# Mutating an antibody Fv against a DUF503 domain-containing protein

The surface this Fv covered on its target, a DUF503 domain-containing protein, ran from an acidic helix face across neighboring β-strands to a loop, mixing charged side chains with hydrophobic ones. All structures and binding changes here were computed, and none was confirmed by measurement.

Target sequence: MFELIIKAIEVQLFIFNAYSLKDKRSVVRSLIEKIKNRFNVSICETDNLSLWNKATIAIACVSNAAAHCDQIMDKVINFIDGDDRVEVTNISTIM

Starting Fv: VH: QVQLQQSGTELKKPGASVKISCKATGYSITTSGFEWIKQRPGHGLEWIGEIMPAGGETNYNENFKGKATFTANTSSNTVYMQLSSLTSEDSAVYYCARDRRDTYIGYWGQGTLVTVSA VL: DIVMTQSQKFMSTSVGDRVSVTCKASQNGIYLVAWYQEKPGQSPKTLIYSKKKRFSGVPDRFTGSASGTDFTLTITNVQSEDLAEYFCQQYQTKPYTFGGGTKLEIK

Co-folded model of the target and the binder:
């Protein structure tokens, strides 16, 4: 029978040079869309509290192999790290 | 430009307590988190825990719960660590460190030597 | 707890050489790794954060890299002032943990 693997992480970001919530949202939406287009993951922003320079995104992967989800998550994190407009400040496992 | 000045060397007897201060200059302590690290020869570096002075939130390594207590005084721009019920195992150099953007350590204090002997 | 292992306790090199200090995490999924330099008689200084990002003022000859659970600090064109102990740290999962250190000697 198929093994169901669901892995999810929360990633906190620092947003450089944001001067408004609109600036922050523009960067975050762009990043989310790039990730959706390149990787087979579910992703959304989960915390939009009042700080212009912080964002929290959740990323989830479904697979029949834990190693496959781990590989995808590694690639997504590396992709985020390559974006000069953000810095990853915290990563937490949800499931 | 960013500096952390720790209090000086402490000589203590077993069972005593000690309070180490870490004064920041060049910025307000409310803008970042602070970490405390223990260094013993031959035992490397151990993370004791952290304090977020703005909200007063603390997180302790389980191995130091009951041993270490963090406080902050925003008016003096100083964070503190108190070590209780001292034993010879507490003899070490203790560092305070300032986080950069509440994540990695950016700046280290100069260290405080604590020696516990009968 | 996540164990960070620096298997080499001592390394020896010469000025102008290239040396690599290694660090291994006890599990996959660790991305937030820092490297620190502790020179004799000095407190540690931050070299690298987020496994490969150079802290402000750190020379280009210090680079960080990672592959799976293996993390590497590479020093090119080694200078006499690079005599130090080097520590890795994961700062992702509490309690945060350090490697045991690697002492670099310059011949």
């Amino acid at each position: 029978m198929f093994e169901l693997i669901i892995k999810a992480i929360e990633v906190q970001l620092f947003i450089f040079n944001a001067y408004s919530l609109k600036d922050k949202r523009s960067v975050v939406r762009s990043l989310i869309e790039k990730i959706k287009n390149r990787f087979n993951v579910s992703i959304c922003e989960t915390d939009n509290l009042s700080l212009w320079n912080k964002a929290t995104i959740a990323i989830a992967c479904v697979s029949n192999a834990a190693a496959h989800c781990d590989q995808i998550m590694d690639k997504v994190i590396n992709f985020i790290d390559g974006d000069d407009r953000v810095e990853v400040t915290n990563i937490s496992t949800i499931m | 430009q960013v500096q952390l000045q720790q209090s000086g060397t402490e000589l203590k007897k077993p069972g005593a307590s000690v309070k180490i201060s870490c004064k920041a200059t060049g910025y307000s302590i409310t803008t970042s988190g602070f970490e405390w690290i223990k260094q013993r020869p031959g035992h490397g570096l151990e993370w004791i825990g952290e304090i977020m002075p703005a909200g007063g939130e603390t997180n302790y390594n389980e191995n130091f719960k009951g041993k270490a207590t963090f406080t902050a005084n925003t008016s003096s721009n100083t964070v503190y660590m108190q070590l209780s019920s001292l034993t010879s195992e507490d003899s070490a150099v203790y560092y305070c460190a300032r986080d950069r953007r509440d994540t990695y350590i950016g700046y280290w204090g100069q260290g405080t030597l604590v020696t516990v002997s009968a | 707890d996540i164990v960070m292992t620096q298997s080499q306790k001592f390394m020896s090199t010469s000025v102008g050489d290239r040396v690599s200090v290694t660090c291994k995490a006890s599990q996959n999924g660790i991305y937030l790794v820092a490297w620190y330099q502790e020179k004799p008689g000095q407190s540690p200084k931050t070299l690298i954060y987020s496994k490969k990002k150079r802290f402000s003022g750190v020379p280009d000859r210090f680079t960080g890299s990672a592959s799976g659970t293996d993390f590497t600090l590479t020093i090119t064109n080694v200078q006499s002032e690079d005599l130090a102990e080097y520590f890795c740290q994961q700062y992702q999962t509490k309690p945060y943990t350090f490697g045991g250190g690697t002492k670099l000697e310059i011949k």

Numbering is sequential along each chain. Binder residues carry a VH or VL label, and unlabeled residues are the target's. Each mutant was built on, and compared with, the best design so far, called the baseline.

## VL K51E

VL Lys51, in CDR-L2, hydrogen-bonded to Asn78 on the target helix. The takeaway for K51E was that predicted binding deteriorated sharply. The mutant had no reliable pose, but the charge reversal probably set a carboxylate against an already acidic helix, close to Asp81.

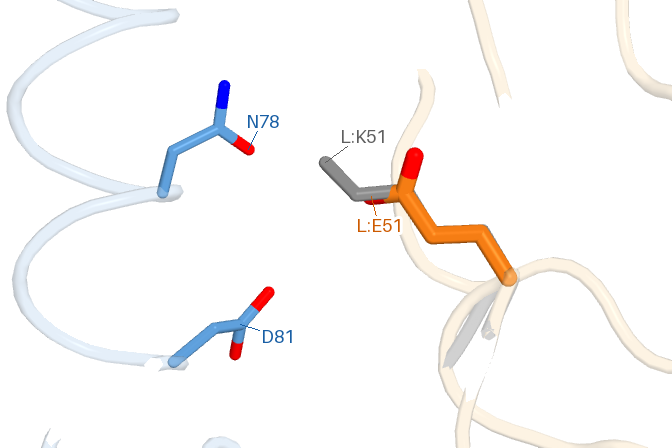
VL K51E near Asn78 and Asp81, overlaid on the baseline pose, with the old side chain gray, the new one orange and target residues blue. Only one of the repeated predictions is pictured each time, with dashes for its possible hydrogen bonds; the description keeps to bonds found in a majority of the models.

## VL Y31V

VL Tyr31, in CDR-L1, hydrogen-bonded to Asp74 and packed against Asp74, Ile77 and Ile91. Computed against the baseline, Y31V was strongly negative for binding, and its placement was uncertain. Valine is short and has no side-chain donor, so it likely could neither span the gap between helix and strand nor engage Asp74.

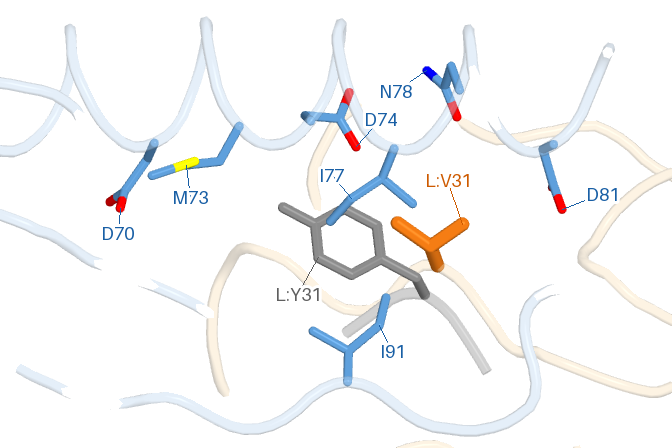
VL Y31V with Asp74, Ile77 and Ile91.

## VL N28S

VL Asn28, also in CDR-L1, only grazed Asp70. The N28S mutant was predicted to be neither a stronger nor a weaker binder. Serine did form a hydrogen bond to Asp70, but such a bond at the rim may simply replace one to water. The baseline stayed.

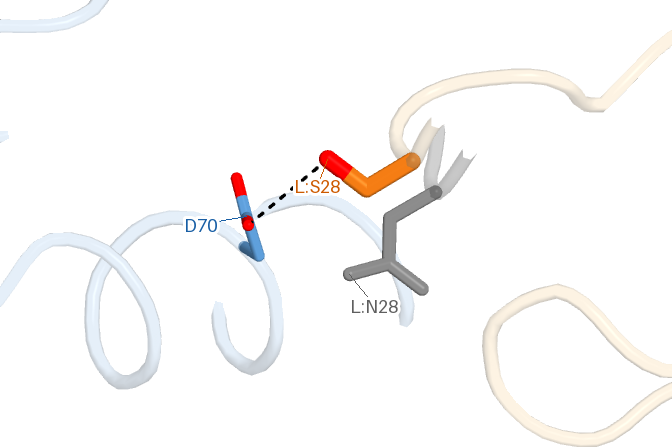
VL N28S beside Asp70.

## VL L32F

VL Leu32, in CDR-L1, rested against Asn90 on a target strand. In the model, L32F engaged the target far less strongly than the baseline did. No dependable pose emerged, though a rigid phenyl ring may have been too bulky to lie against the strand.

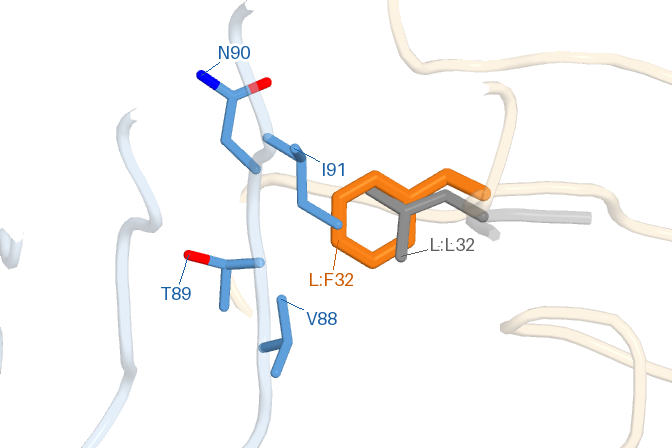
VL L32F with Val88, Thr89, Asn90 and Ile91.

## VL Y31V and VL L32M

This pair replaced VL Tyr31, which met Asp74, Ile77 and Ile91, and VL Leu32, which met Asn90. Predicted affinity fell steeply, and the complex could not be modelled with confidence. Y31V alone had already caused a large drop, so this said little about methionine at VL position 32.

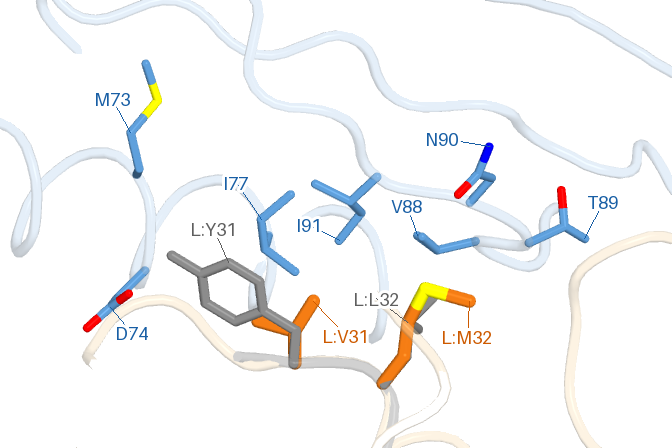
VL Y31V and VL L32M overlaid on the baseline pose, near Asp74, Ile77, Asn90 and Ile91.

## VL Y31F and VL Q92E

Y31F removed the hydroxyl from VL Tyr31, the partner of Asp74, while Q92E put a charge on VL Gln92, a CDR-L3 residue lying against Ile91. The takeaway was much poorer predicted binding, with no trustworthy pose. Losing a donor to Asp74 could have hurt, as could a carboxylate beside a hydrophobic residue, and the pair could not separate the two.

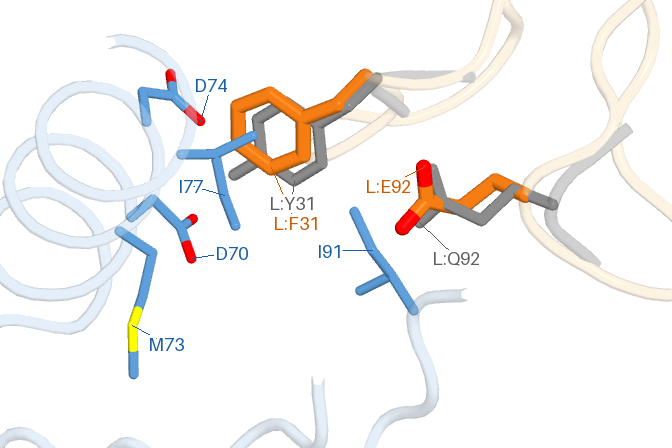
VL Y31F and VL Q92E overlaid on the baseline pose, near Asp74, Ile77 and Ile91.

## VL S50D

VL Ser50, in CDR-L2, made only glancing contact with Asp81. The computed outcome for S50D was heavily negative for binding. The pose was unresolved, but repulsion from Asp81 was the likely cause, echoing K51E next door.

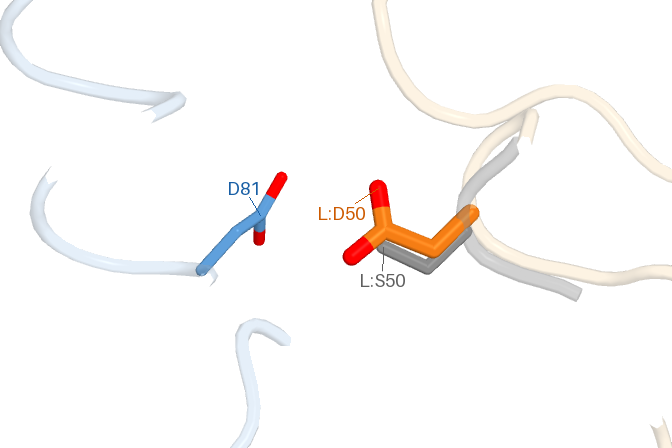
VL S50D beside Asp81.

## VL N28V

VL Asn28 sat just within reach of Asp70. With valine there, the Fv was predicted to bind about as well as the baseline, which was kept. Valine also just brushed Asp70. Since asparagine, serine and valine fared alike, this position appeared to contribute little.

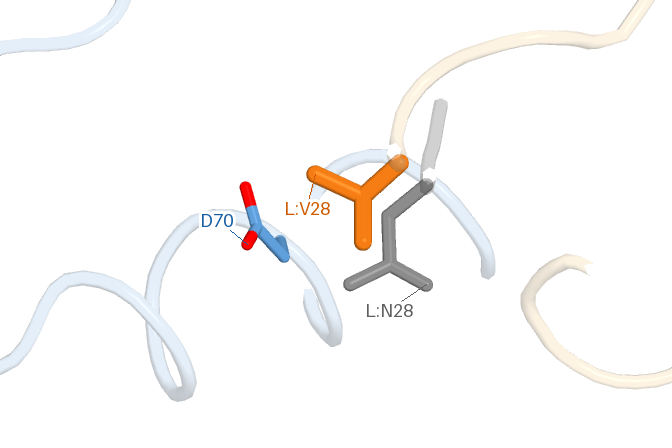
VL N28V beside Asp70.

## VH T103S

VH Thr103, in CDR-H3, packed against Thr89 and hydrogen-bonded to its backbone. The T103S mutant was modelled to engage the target more strongly and became the new baseline. Serine kept both interactions, so the contacts did not explain the gain. Dropping the methyl group may have let the loop settle more easily against the strand.

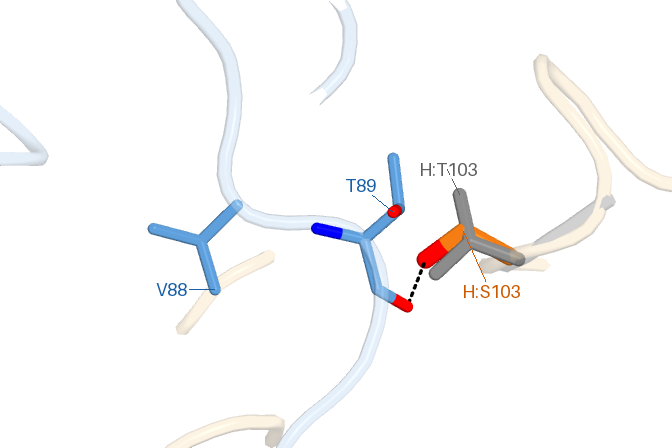
VH T103S with Val88 and Thr89.

## VL Y31N

VL Tyr31 still bonded to Asp74 and leaned on Ile77 and Ile91. With Y31N, predicted affinity fell a long way, and no convincing pose was found. Asparagine can donate a hydrogen bond, but it probably lacked both the reach and the nonpolar surface that this site needed.

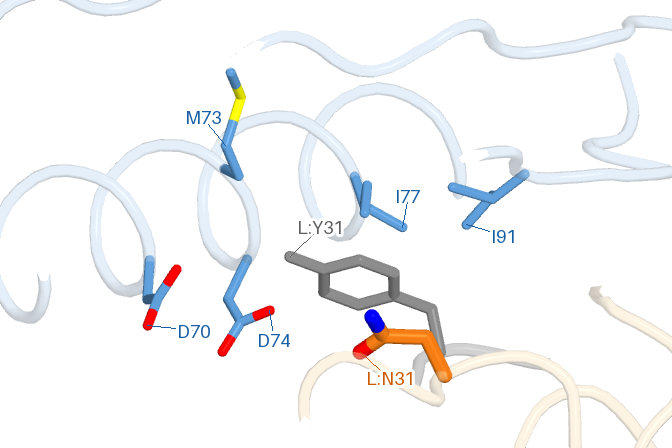
VL Y31N with Asp74, Ile77 and Ile91.

## VL L32F on the VH Ser103 baseline

In this baseline, VL Leu32 touched Ile91 as well as Asn90. The takeaway for L32F was again a large loss of predicted binding, without a reliable pose. The same result in both backgrounds supported the idea that space beside the strand was limited.

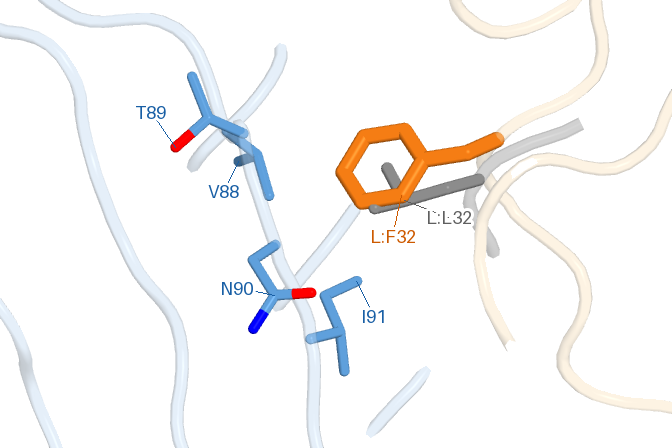
VL L32F with Asn90 and Ile91.

## VH Y104F and VL Y31E

VH Tyr104, in CDR-H3, skimmed Glu87, while VL Tyr31 held Asp74, Ile77 and Ile91. Computed against the baseline, the pair was severely negative for binding and could not be placed confidently. A glutamate facing Asp74 was the more obvious suspect, although neither mutation was tested alone.

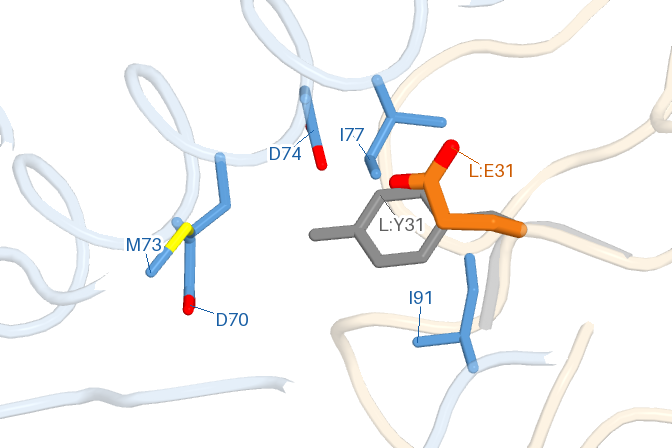
VL Y31E overlaid on the baseline pose, near Asp74, Ile77 and Ile91.

## VH E57S and VH R100I

Neither VH Glu57 in CDR-H2 nor VH Arg100 in CDR-H3 had a persistent contact with the target. The double mutant was the stronger predicted binder, and both mutations were carried forward. The new residues made no lasting contact either, so the interface offered no explanation. An indirect effect on loop shape was possible, but neither mutation could be credited individually.

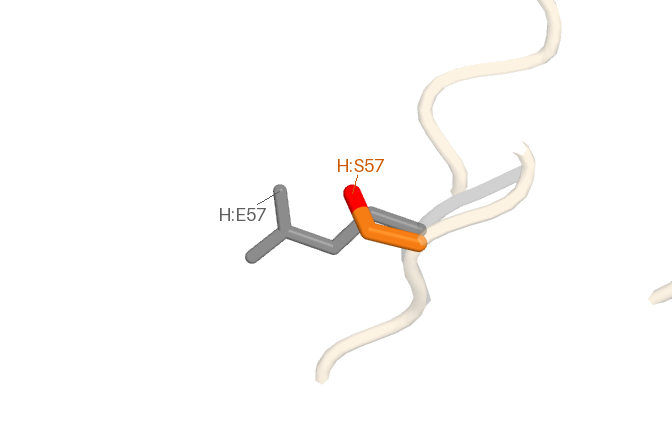
VH E57S, with no target residue close enough to be drawn.

## VL Y31M

By now VL Tyr31 packed against Met73 as well as Asp74, Ile77 and Ile91, and still hydrogen-bonded to Asp74. Y31M was predicted to engage the target less strongly than the baseline. Methionine kept Ile77 and Ile91 but lost Met73 and Asp74, and a salt bridge that the baseline made between VL Lys51 and Asp81 disappeared too. A flexible nonpolar chain apparently did only part of the tyrosine's job.

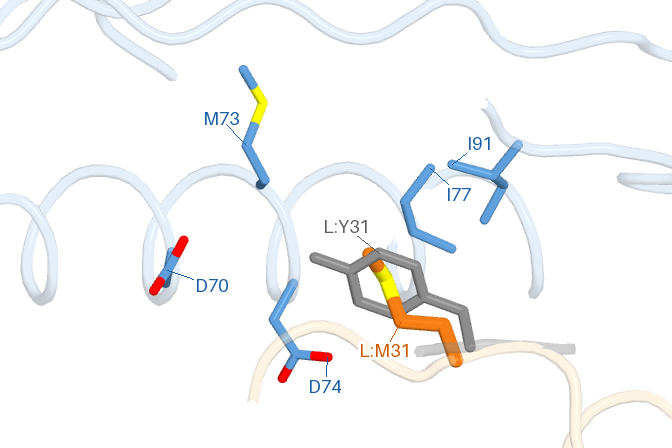
VL Y31M with Met73, Asp74, Ile77 and Ile91.

## VL Y31L

Leucine next replaced VL Tyr31, with its contacts to Met73, Asp74, Ile77 and Ile91, and predicted affinity fell. Like methionine, it reached only the isoleucines. VL Ser50 gained a hydrogen bond to Asp81, but VL Lys51 lost its salt bridge there. The similar results suggested that covering Ile77 and Ile91 was not enough without also holding Met73 and Asp74.

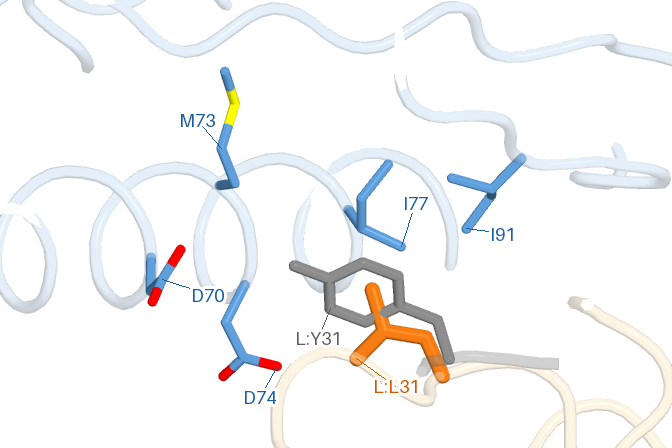
VL Y31L with Met73, Asp74, Ile77 and Ile91.

## VH R101Y

VH Arg101, in CDR-H3, lay against Phe14, Phe16 and Glu87 and formed a salt bridge with Glu87. The takeaway for R101Y was that predicted binding declined. Tyrosine kept both phenylalanines and added Thr89, but gave up Glu87. That glutamate instead packed against VL Tyr49 and paired with VL Lys53, while the bridge from VL Lys51 to Asp81 broke. Arginine probably suited this spot because it can lie on aromatic rings and pair with an acid at once.

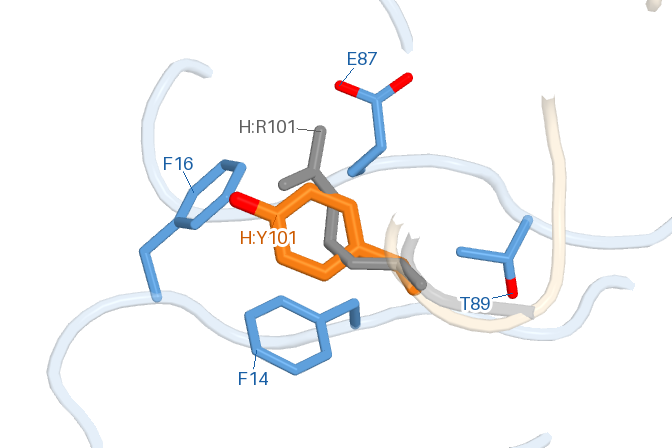
VH R101Y with Phe14, Phe16, Glu87 and Thr89.

## VL Y31W

Here tryptophan replaced VL Tyr31, which bonded to Asp74 amid Met73, Ile77 and Ile91. The computed outcome was positive for binding, and Y31W joined the baseline. Tryptophan kept all of those contacts, hydrogen bond included, and also reached Ile9, although VH Arg101 stopped packing against Glu87. The larger indole likely filled more of the hydrophobic patch while its NH stood in for the hydroxyl.

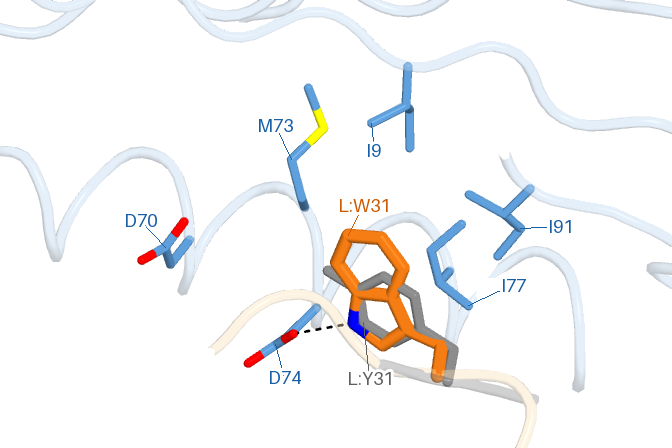
VL Y31W with Ile9, Met73, Asp74, Ile77 and Ile91.

## VH D102S and VH S103V

In CDR-H3, VH Asp102 formed a salt bridge with Lys54, and VH Ser103 packed against Thr89 and bonded to its backbone. The double mutant was predicted to be a much weaker binder. VH Ser102 had no stable contact, and VH Val103 touched Thr89 without the hydrogen bond. A bond from VL Tyr49 to Glu87 was lost as well. Removing these polar anchors probably loosened the loop, though each mutation's share was unknown.

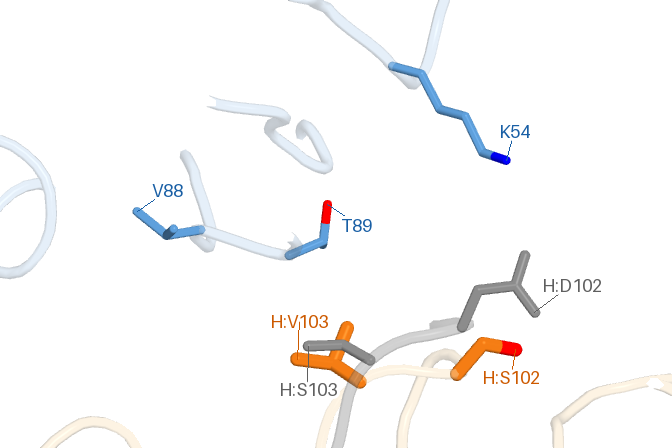
VH D102S and VH S103V with Lys54, Val88 and Thr89.

## The resulting design

The best design carried VH E57S, VH R100I, VH T103S and VL Y31W. It was predicted to bind far better than the starting Fv, with a confidently modelled interface.

Final Fv: VH: QVQLQQSGTELKKPGASVKISCKATGYSITTSGFEWIKQRPGHGLEWIGEIMPAGGSTNYNENFKGKATFTANTSSNTVYMQLSSLTSEDSAVYYCARDIRDSYIGYWGQGTLVTVSA VL: DIVMTQSQKFMSTSVGDRVSVTCKASQNGIWLVAWYQEKPGQSPKTLIYSKKKRFSGVPDRFTGSASGTDFTLTITNVQSEDLAEYFCQQYQTKPYTFGGGTKLEIK

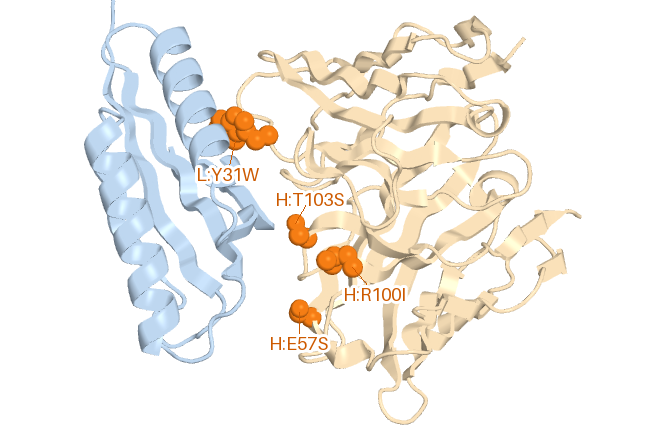
The final complex, with the target pale blue, the binder pale orange and the side chains that differ from the start shown as orange spheres.

## What this target wants from a binder

At VL position 31, the predictions favored a large aromatic side chain with a hydrogen-bond donor, able to cover Met73, Ile77 and Ile91 while bonding to Asp74. Tryptophan, which also reached Ile9, did best, followed by tyrosine. Methionine and leucine fell short, and valine and asparagine fared very poorly. Beside it, VL position 32 favored leucine over the bulkier phenylalanine against Asn90 and Ile91.

Along the acidic helix, the models favored lysine at VL position 51, facing Asn78 and Asp81. Every mutant that added a carboxylate to VL did much worse, most tellingly at positions 50 and 51, where that was the only change. VL position 28 was tolerant, even though its asparagine bonded to Asp70 in the final model.

In CDR-H3, the predictions favored VH Arg101 against Phe14, Phe16 and Glu87, and a small hydroxyl residue at VH position 103 for the Thr89 backbone, with serine ahead of threonine. VH Asp102 looked worth keeping for Lys54, though it was never changed alone. VH Ser57 and VH Ile100 were favored as a pair, for reasons the contacts did not reveal.

Overall, the predictions argued against acids near Asp81, a phenyl ring at VL position 32, and trading side chains that both pack and make a polar bond for ones that only pack.